User: My target is a gamma-butyrobetaine hydroxylase-like N-terminal domain-containing protein from Verrucomicrobiota: MAVSLTQATVIGNELAVSFSDGEELYLPLPTLRRACPCAACQGEPDALGRVLRPVVELGAKAFDLVKIEPIGGYAIQIGWADGHSTGLFSFDYLRRLALIGG
My starting design is an antibody Fv: VH: EVQLVQSGAEVKKPGESLKISCKGSGYTFTKSRMGWVRQMPGKGLEWMGDINVNSSYTTYSEKFKVQVTISADKSISTAYLQWSSLKASDTAMYYCARTTFSLKNGKIIEDYYWGQGTLVTVSS VL: DIVMTQTPLSLSVTPGQPASISCRSSQSLVSSVRANGLHWYLQKPGQSPQLLIYKVSDRASGVPDRFSGSGSGTDFTLKISRVEAEDVGVYYCSQDFRGVPTFGQGTKVEIK

A model of the two together, with the target as the first chain:
């Protein structure tokens, strides 16, 4: 049986996430935003295979989480107050971020 | 029984350093956040910042983020508030306050407890 | 930062009579993603603050049922159905909904 998301909510300046196996993660909102995995944040290869990573200046609204959408039983999509919502954070990625960030 | 016991009152001069403490007992220290709140004489409450004791991640009010350092020592269940150089305007009562959250079975469990306060007096 | 505005700042109440304290936030405290919210504390004379009400309407352990909280959005109310001598002190509303936590100015409650 695959591990499922049981809760995701913001507490203070952290996203708190729980899973069906009892694991809980606490991820600082700035950590999540700076680690957004979407193409706009990480860059994509162009037709020549080059990865052109855009320089994005992040204001305060970029770190204000306003929406969480579970996706397909494997990820969440996070929406930010600056309008950015293209990042899909897989449960495995969230776990890796929690290990790195503490 | 949950208890937060703070270090004793301090009388200091401007420019001196100070580290005050808050020791927690009766709960799992590493599953909590410890916050610090200032109350100037005759004034209301001001949140200064907190620390997630498990991760050591700290959050500060903009007003206080360059003035104080918040830290914790898990091995003795103690959180700290520290100044490198005190000013007379730092004279106040300082409280630690504990918040616990758990996501057990999809529920958020929250508890709020306060220490007894540490009076800090900074004068020439 | 979310500004919390309490009214009145001072109350003088005859024992046994009701009391009501309003708290207004500069931004809505409604969210589908945030667990934190609006809380009420009492600081009795010479004591540290103690939690009375959390998440708008939930009484903390040991708090008598004469205390109740209500409200939504930006407008919140603490009510004491019958004020007793032990209820004197300064009442604070607080939000930890978003950004840095903030407190209202406090409402001093006295017996007349």
């Amino acid at each position: 049986m695959a591990v499922s998301l049981t809760q995701a909510t913001v507490i203070g300046n952290e996203l708190a996430v729980s899973f069906s196996d009892g694991e809980e993660l606490y991820l600082p909102l700035p950590t999540l935003r700076r680690a957004c995995p979407c193409a706009a944040c990480q860059g994509e290869p162009d037709a020549l295979g080059r990865v052109l990573r855009p320089v994005v200046e992040l204001g305060a609204k970029a770190f204000d989480l306003v929406k969480i959408e579970p996706i397909g039983g494997y990820a969440i999509q996070i929406g930010w107050a600056d309008g950015h919502s293209t990042g899909l954070f897989s449960f495995d990625y969230l776990r890796r971020l929690a290990l790195i960030g503490g | 029984e949950v208890q937060l016991v703070q270090s004793g009152a301090e009388v200091k001069k401007p420019g001196e350093s100070l580290k005050i403490s808050c020791k927690g007992s009766g709960y799992t220290f590493t599953k909590s956040r410890m916050g610090w709140v200032r109350q100037m004489p005759g004034k209301g409450l001001e949140w200064m910042g907190d620390i997630n004791v498990n991760s050591s991640y700290t959050t500060y009010s903009e007003k206080f983020k360059v003035q104080v350092t918040i830290s914790a020592d898990k091995s003795i269940s103690t959180a700290y508030l520290q100044w490198s150089s005190l000013k007379a305007s730092d004279t106040a009562m300082y409280y630690c306050a504990r918040t616990t959250f758990s996501l057990k079975n999809g529920k958020i469990i929250e508890d709020y407890y306060w220490g007894q306060g540490t009076l800090v007096t900074v004068s020439s | 930062d979310i500004v919390m505005t309490q009214t009145p700042l001072s109350l003088s109440v005859t024992p046994g009579q009701p009391a009501s304290i309003s708290c207004r936030s500069s931004q809505s405290l409604v969210s589908s993603v945030r667990a934190n919210g609006l809380h009420w504390y009492l600081q009795k004379p010479g004591q540290s603050p103690q939690l009375l009400i959390y998440k708008v309407s939930d009484r903390a352990s040991g708090v008598p049922d004469r205390f109740s909280g209500s409200g939504s959005g930006t407008d919140f109310t603490l009510k004491i159905s019958r004020v007793e001598a032990e209820d004197v002190g300064v009442y604070y509303c607080s939000q930890d909904f978003r950004g840095v936590p903030t407190f209202g100015q406090g409402t001093k409650v006295e017996i007349k």
How does it sit?

Advisor: All structures and outcomes here are model predictions, untested by experiment. Numbering is sequential along each chain; binder residues carry VH or VL, and unmarked residues are the target's.

In CDR-L1, VL V33 and VL A35 hydrogen-bond to V10, backbone to backbone. VL R34 and VL R98 form salt bridges with D64. CDR-H3 lies across the strands bearing T9, I11, A16 and Y26, while VH R33 and CDR-H2 engage N13, E14 and P28.

User: Take VH S55H + VL R98Y. The CDR-H2 serine grazes E14 and G102, and the CDR-L3 arginine pairs with D64. Is this mutant predicted to be at least as good as the start?

Advisor: Yes, it matches it. VH H55 rests against G101, while VL Y98 only brushes D64. A small gain may offset the lost salt bridge. Ties are not carried forward, so the start remains the running best.

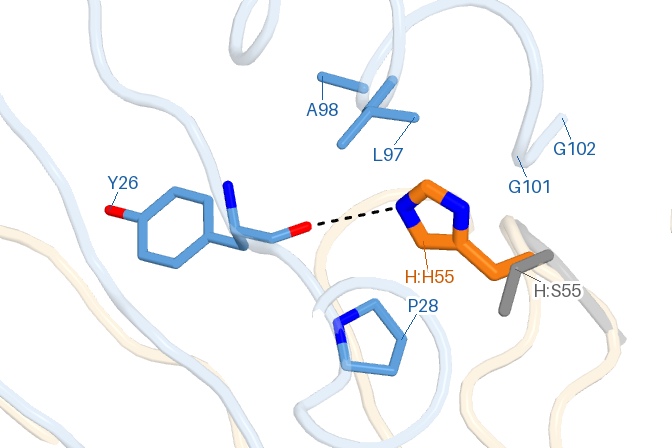
VH S55H near P28 and G101, with the old side chain gray, the new one orange and target residues blue. Dashes in these pictures mark polar contacts in a single prediction; the text counts only contacts that most of the models share.

User: VH I108 in CDR-H3 leans on T9. Is predicted binding stronger or weaker with VH I108L?

Advisor: Neither; about equal. Leucine touches I11 instead, apparently trading one modest contact for another.

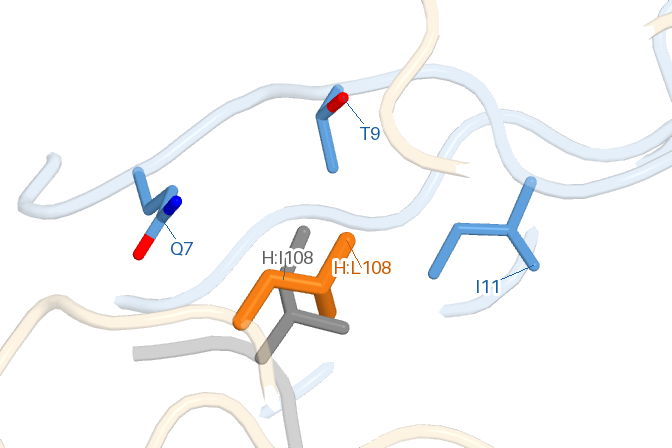
VH I108L beside Q7, T9 and I11.

User: VH S55V + VH Y57W replaces that serine and a CDR-H2 tyrosine that hydrogen-bonds to N13 and touches P28. Should it bind worse than the running best?

Advisor: No, it should bind about the same. Valine reaches P28 and G101, while tryptophan shifts to P30 and gives up the N13 bond. The gains and losses may cancel.

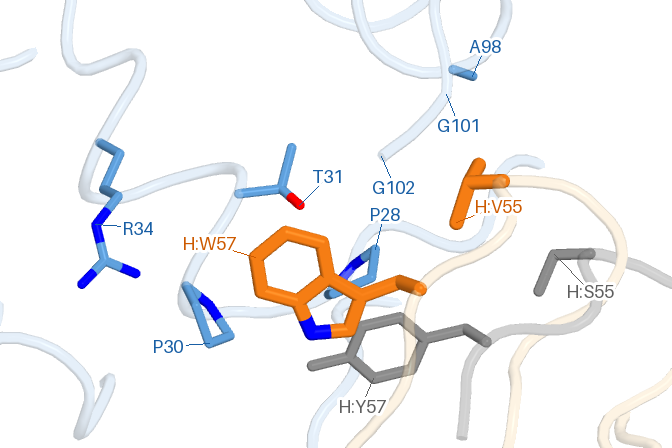
VH S55V + VH Y57W near P28, P30 and G101.

User: VH I108T + VL V33L changes the isoleucine on T9 and the valine nestled against L65 through I68. If built, would it beat the running best?

Advisor: Probably not; they are predicted to be even. Threonine only skims I11. Leucine loses L65 but keeps the backbone bonds to T9 and V10, which may matter more than the exact side chain.

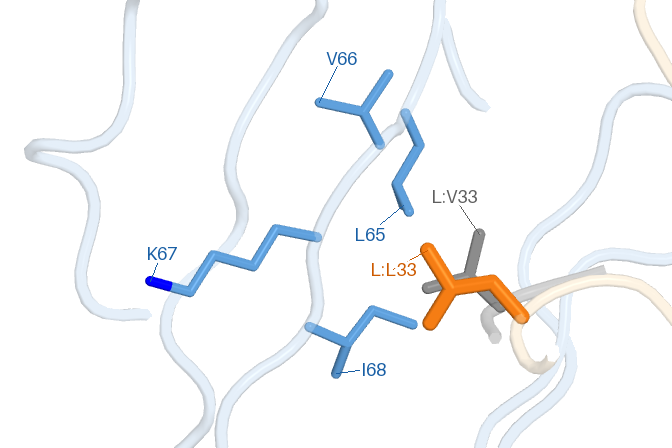
VL V33L against L65, V66, K67 and I68.

User: VL N36 in CDR-L1 touches I11 and hydrogen-bonds to the G12 backbone. I need something at least as good as the running best. Does VL N36V clear that bar?

Advisor: Yes, it is predicted to match it. Valine makes no lasting target contact, though a new backbone bond from VH F101 to Y26 may compensate.

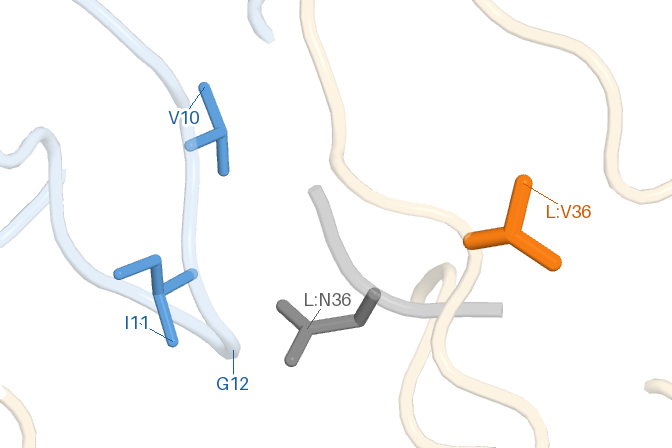
VL N36V near V10, I11 and G12.

User: VH I108P puts proline where isoleucine meets T9. Which word fits its expected binding, stronger or weaker?

Advisor: Neither; about equal. Proline has no persistent contact with the target. Together with the leucine and threonine mutants, this suggests the T9 contact contributes little.

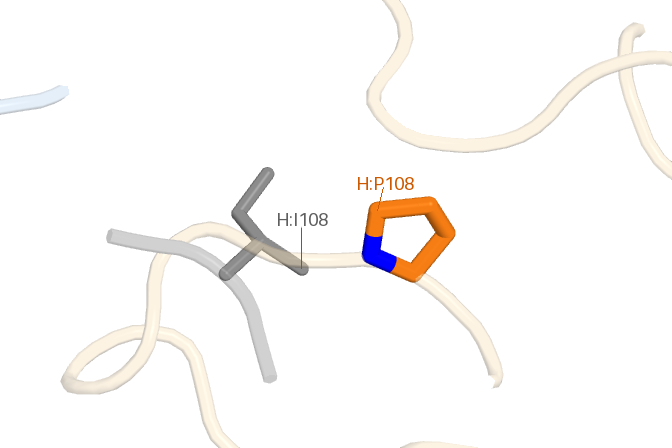
VH I108P, with no target residue close enough to be drawn.

User: VH F101 in CDR-H3 lies against I11 and Y26. Should VH F101I bind worse than the running best?

Advisor: No, the prediction is about the same. Isoleucine keeps I11 and loses Y26, so a hydrophobic contact with I11 may be enough here.

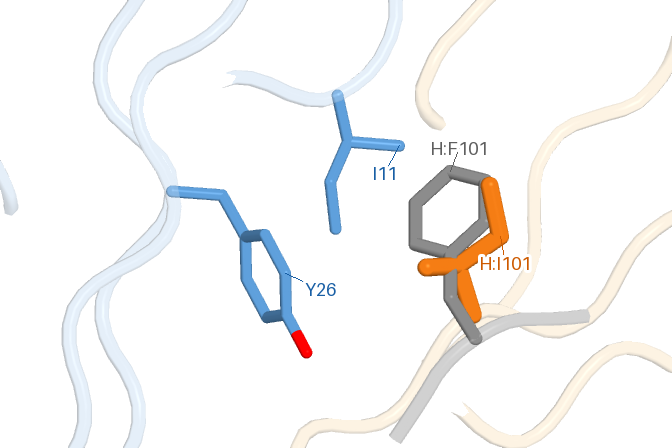
VH F101I beside I11 and Y26.

User: VL N36L replaces the asparagine that contacts I11 and G12. Assuming it were built, would it beat the running best?

Advisor: Probably not; the models put them level. Like valine, leucine finds no stable contact, and the backbone bond from VH F101 to Y26 appears again. The asparagine seems dispensable.

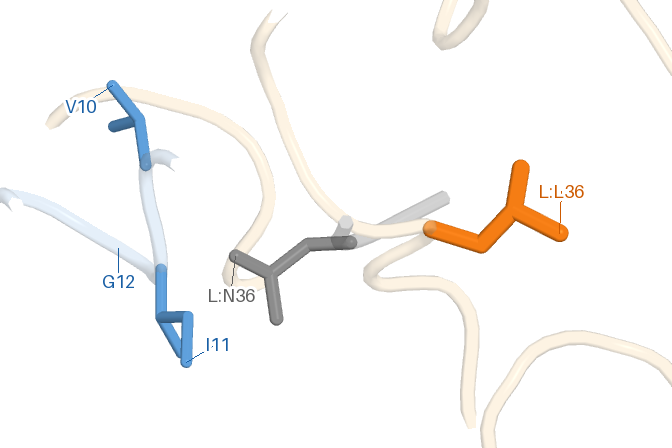
VL N36L near V10, I11 and G12.

User: VH N52 in CDR-H2 rests on E14 and hydrogen-bonds to it. Does VH N52H at least equal the running best?

Advisor: Yes, it is expected to match it. Histidine keeps the E14 bond and touches P28, while other hydrogen bonds come and go elsewhere. Either polar side chain seems able to serve the glutamate.

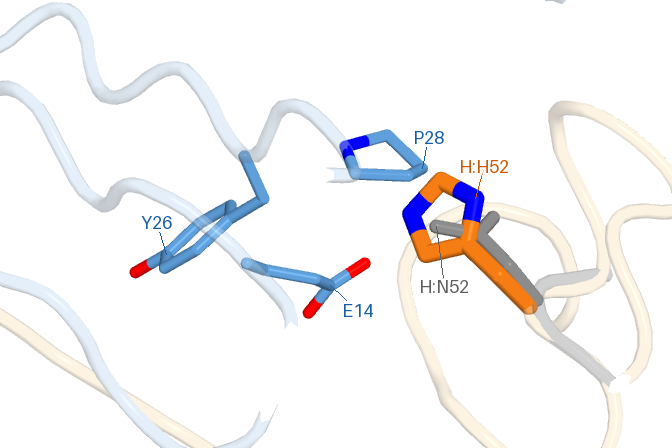
VH N52H among E14, Y26 and P28.

User: VH S55F + VL R98L replaces the serine grazing E14 and G102 and the arginine paired with D64. Is predicted binding stronger or weaker?

Advisor: Stronger, so this becomes the running best. VH F55 settles among L27, P28, T31, L97, A98 and G101, and VH N54 gains a bond to the A98 backbone. VL L98 has no firm contact. Covering that largely hydrophobic patch probably outweighs the lost salt bridge, although this pair alone cannot separate the substitutions.

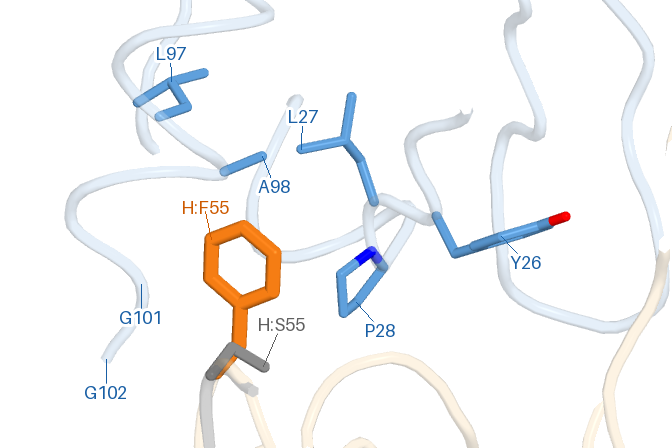
VH S55F among L27, P28, L97, A98 and G101.

User: In that design, VH L103 in CDR-H3 covers A16, V17, S18 and E24, with a backbone bond to E24. Should VH L103Y bind worse?

Advisor: No, it should be about the same. Tyrosine moves to T6 and Q7, and VH I108 loses its hold on T9 and I11. This surface seems to accept alternative packing.

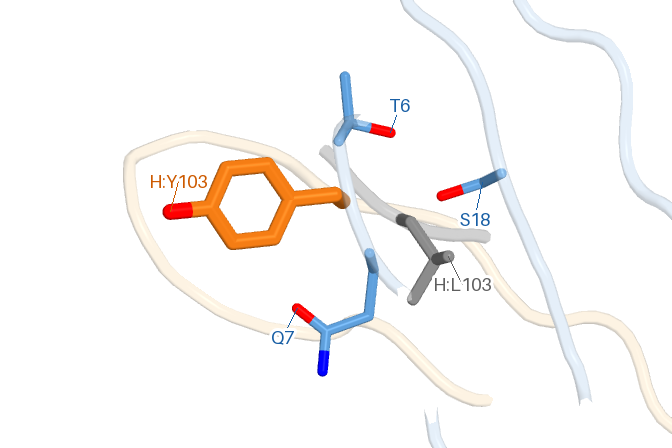
VH L103Y near T6, Q7 and S18.

User: VH Y57 now lies over P28 and P30. Would VH Y57P, if built, beat the running best?

Advisor: Probably not; it is predicted to fall short. Proline merely grazes T31, and backbone bonds from VH N54 to G102 and VL D96 to G12 disappear. Losing the aromatic ring against the target's prolines is a likely cost, and proline may also distort CDR-H2.

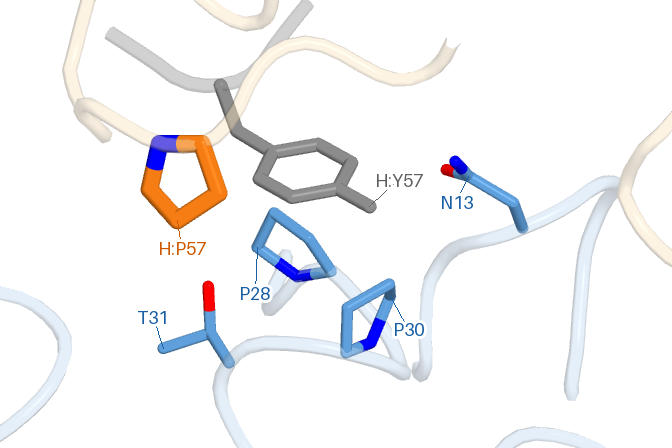
VH Y57P near P28, P30 and T31.

User: VH R33 in CDR-H1 now hydrogen-bonds to N13 and leans on E14. Is VH R33K at least as good as the running best?

Advisor: Yes, and it is predicted to surpass it, so the substitution is carried forward. Lysine makes the same contacts with N13 and E14, which leaves the gain unexplained.

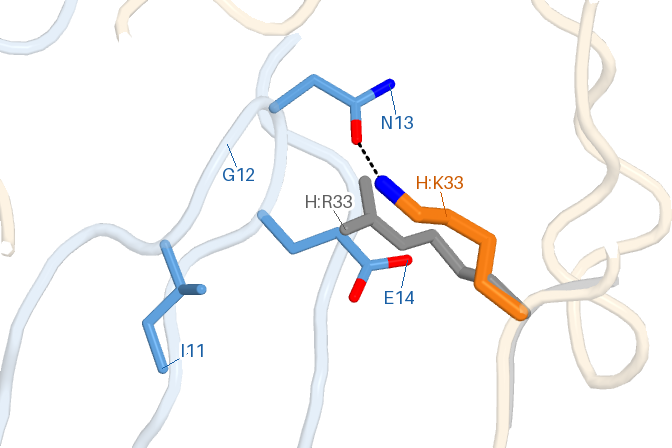
VH R33K beside N13 and E14.

User: VH K33H + VH Y57V changes that lysine on N13 and E14, plus the tyrosine over P28 and P30. Is modelled binding stronger or weaker?

Advisor: Weaker. Histidine bonds to E14 instead of N13, valine keeps only P28, and VH N54 loses its bond to A98. Reduced positive charge near E14, the missing ring, or both could be responsible.

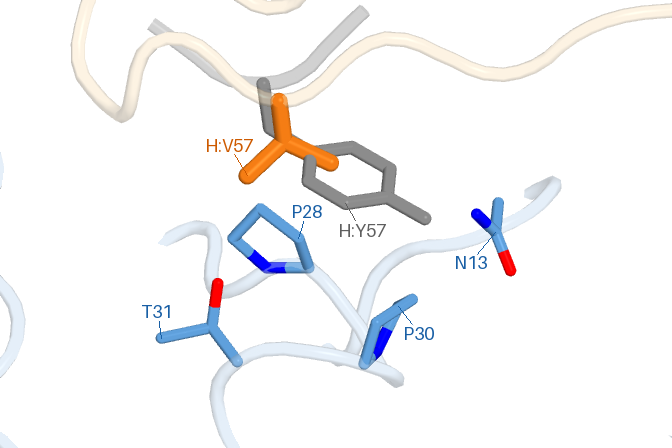
VH Y57V near N13, P28 and P30.

User: VH F101 touches I11 and Y26, and now has a backbone bond to Y26. Should VH F101Y bind worse than the running best?

Advisor: No, it is expected to bind about equally. Tyrosine preserves those contacts, though VH K33 no longer rests on E14. The added hydroxyl appears to offer little.

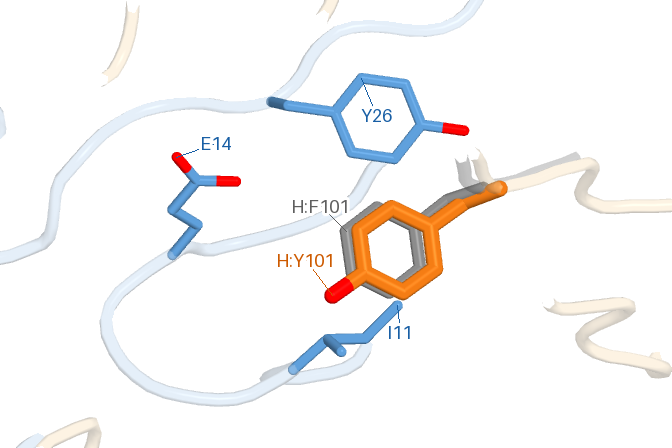
VH F101Y among I11, E14 and Y26.

User: VH F55 sits among L27, P28, T31, L97, A98 and G101. Assuming VH F55Y were built, would it beat the running best?

Advisor: Probably not; it falls short in the predictions. Tyrosine loses T31 and L97 while keeping the rest. Its hydroxyl may be too bulky or too costly to bury in this mostly nonpolar site.

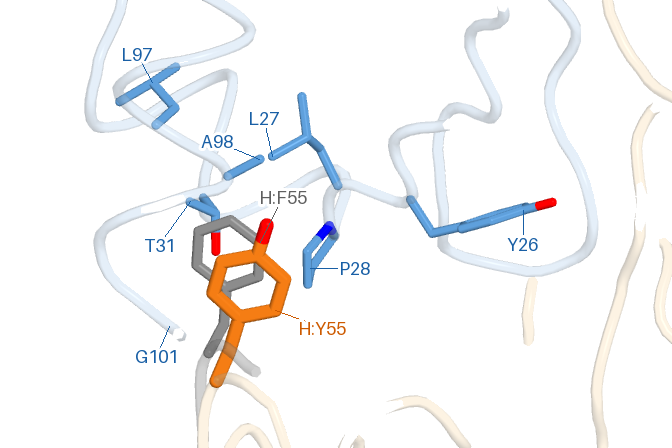
VH F55Y among L27, P28, T31 and L97.

User: VL L98 only brushes G12. Does VL L98R, which restores the starting residue, at least match the running best?

Advisor: Yes, and it is predicted to surpass it, so it is kept. The D64 salt bridge returns, framework residue VH K74 bonds to the G102 backbone, and VL A35 gains a backbone bond to T9. Charge pairing probably helps, which suggests that VH S55F drove the earlier paired gain.

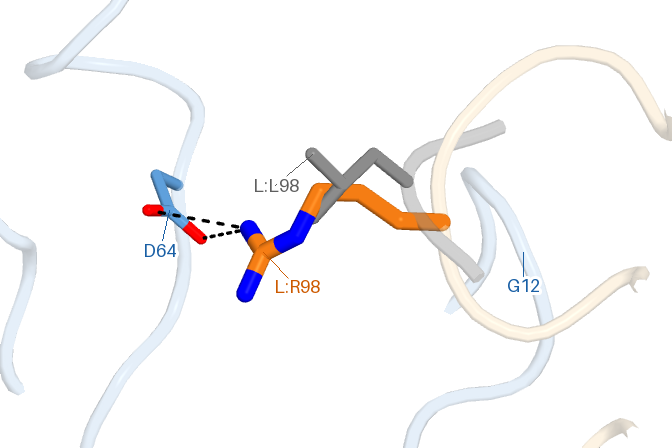
VL L98R near G12 and D64.

User: Which design comes out best overall?

Advisor: The start with VH R33K + VH S55F, which is predicted to bind far better than the start itself: VH: EVQLVQSGAEVKKPGESLKISCKGSGYTFTKSKMGWVRQMPGKGLEWMGDINVNFSYTTYSEKFKVQVTISADKSISTAYLQWSSLKASDTAMYYCARTTFSLKNGKIIEDYYWGQGTLVTVSS VL: DIVMTQTPLSLSVTPGQPASISCRSSQSLVSSVRANGLHWYLQKPGQSPQLLIYKVSDRASGVPDRFSGSGSGTDFTLKISRVEAEDVGVYYCSQDFRGVPTFGQGTKVEIK

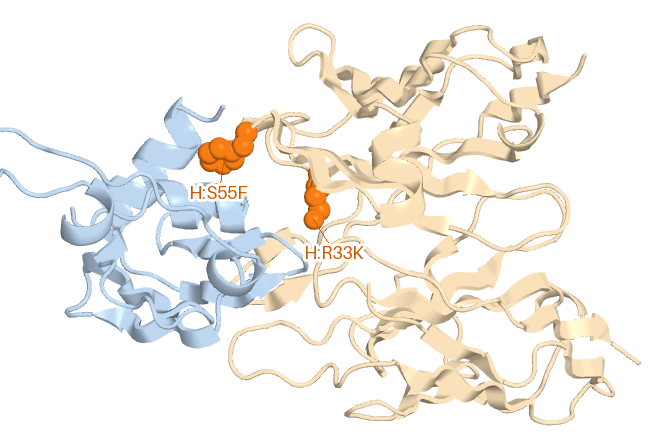
The final complex, with the target pale blue, the binder pale orange and the side chains that differ from the start as orange spheres.

User: What does this target want from a binder?

Advisor: The predictions favor phenylalanine at VH 55, against the patch around L27, P28 and L97, and an aromatic ring at VH 57 by P28 and P30. They prefer lysine to arginine at VH 33, beside N13 and E14, and arginine to leucine at VL 98, opposite D64. The best design also keeps a polar VH 52 bonded to E14, the CDR-L1 backbone paired with V10, and VL R34 on D64.

VH 101, VH 103, VH 108 and VL 36 tolerate the substitutions tried, with no predicted gain. The models argue against tyrosine at VH 55, proline at VH 57, and histidine at VH 33 combined with valine at VH 57.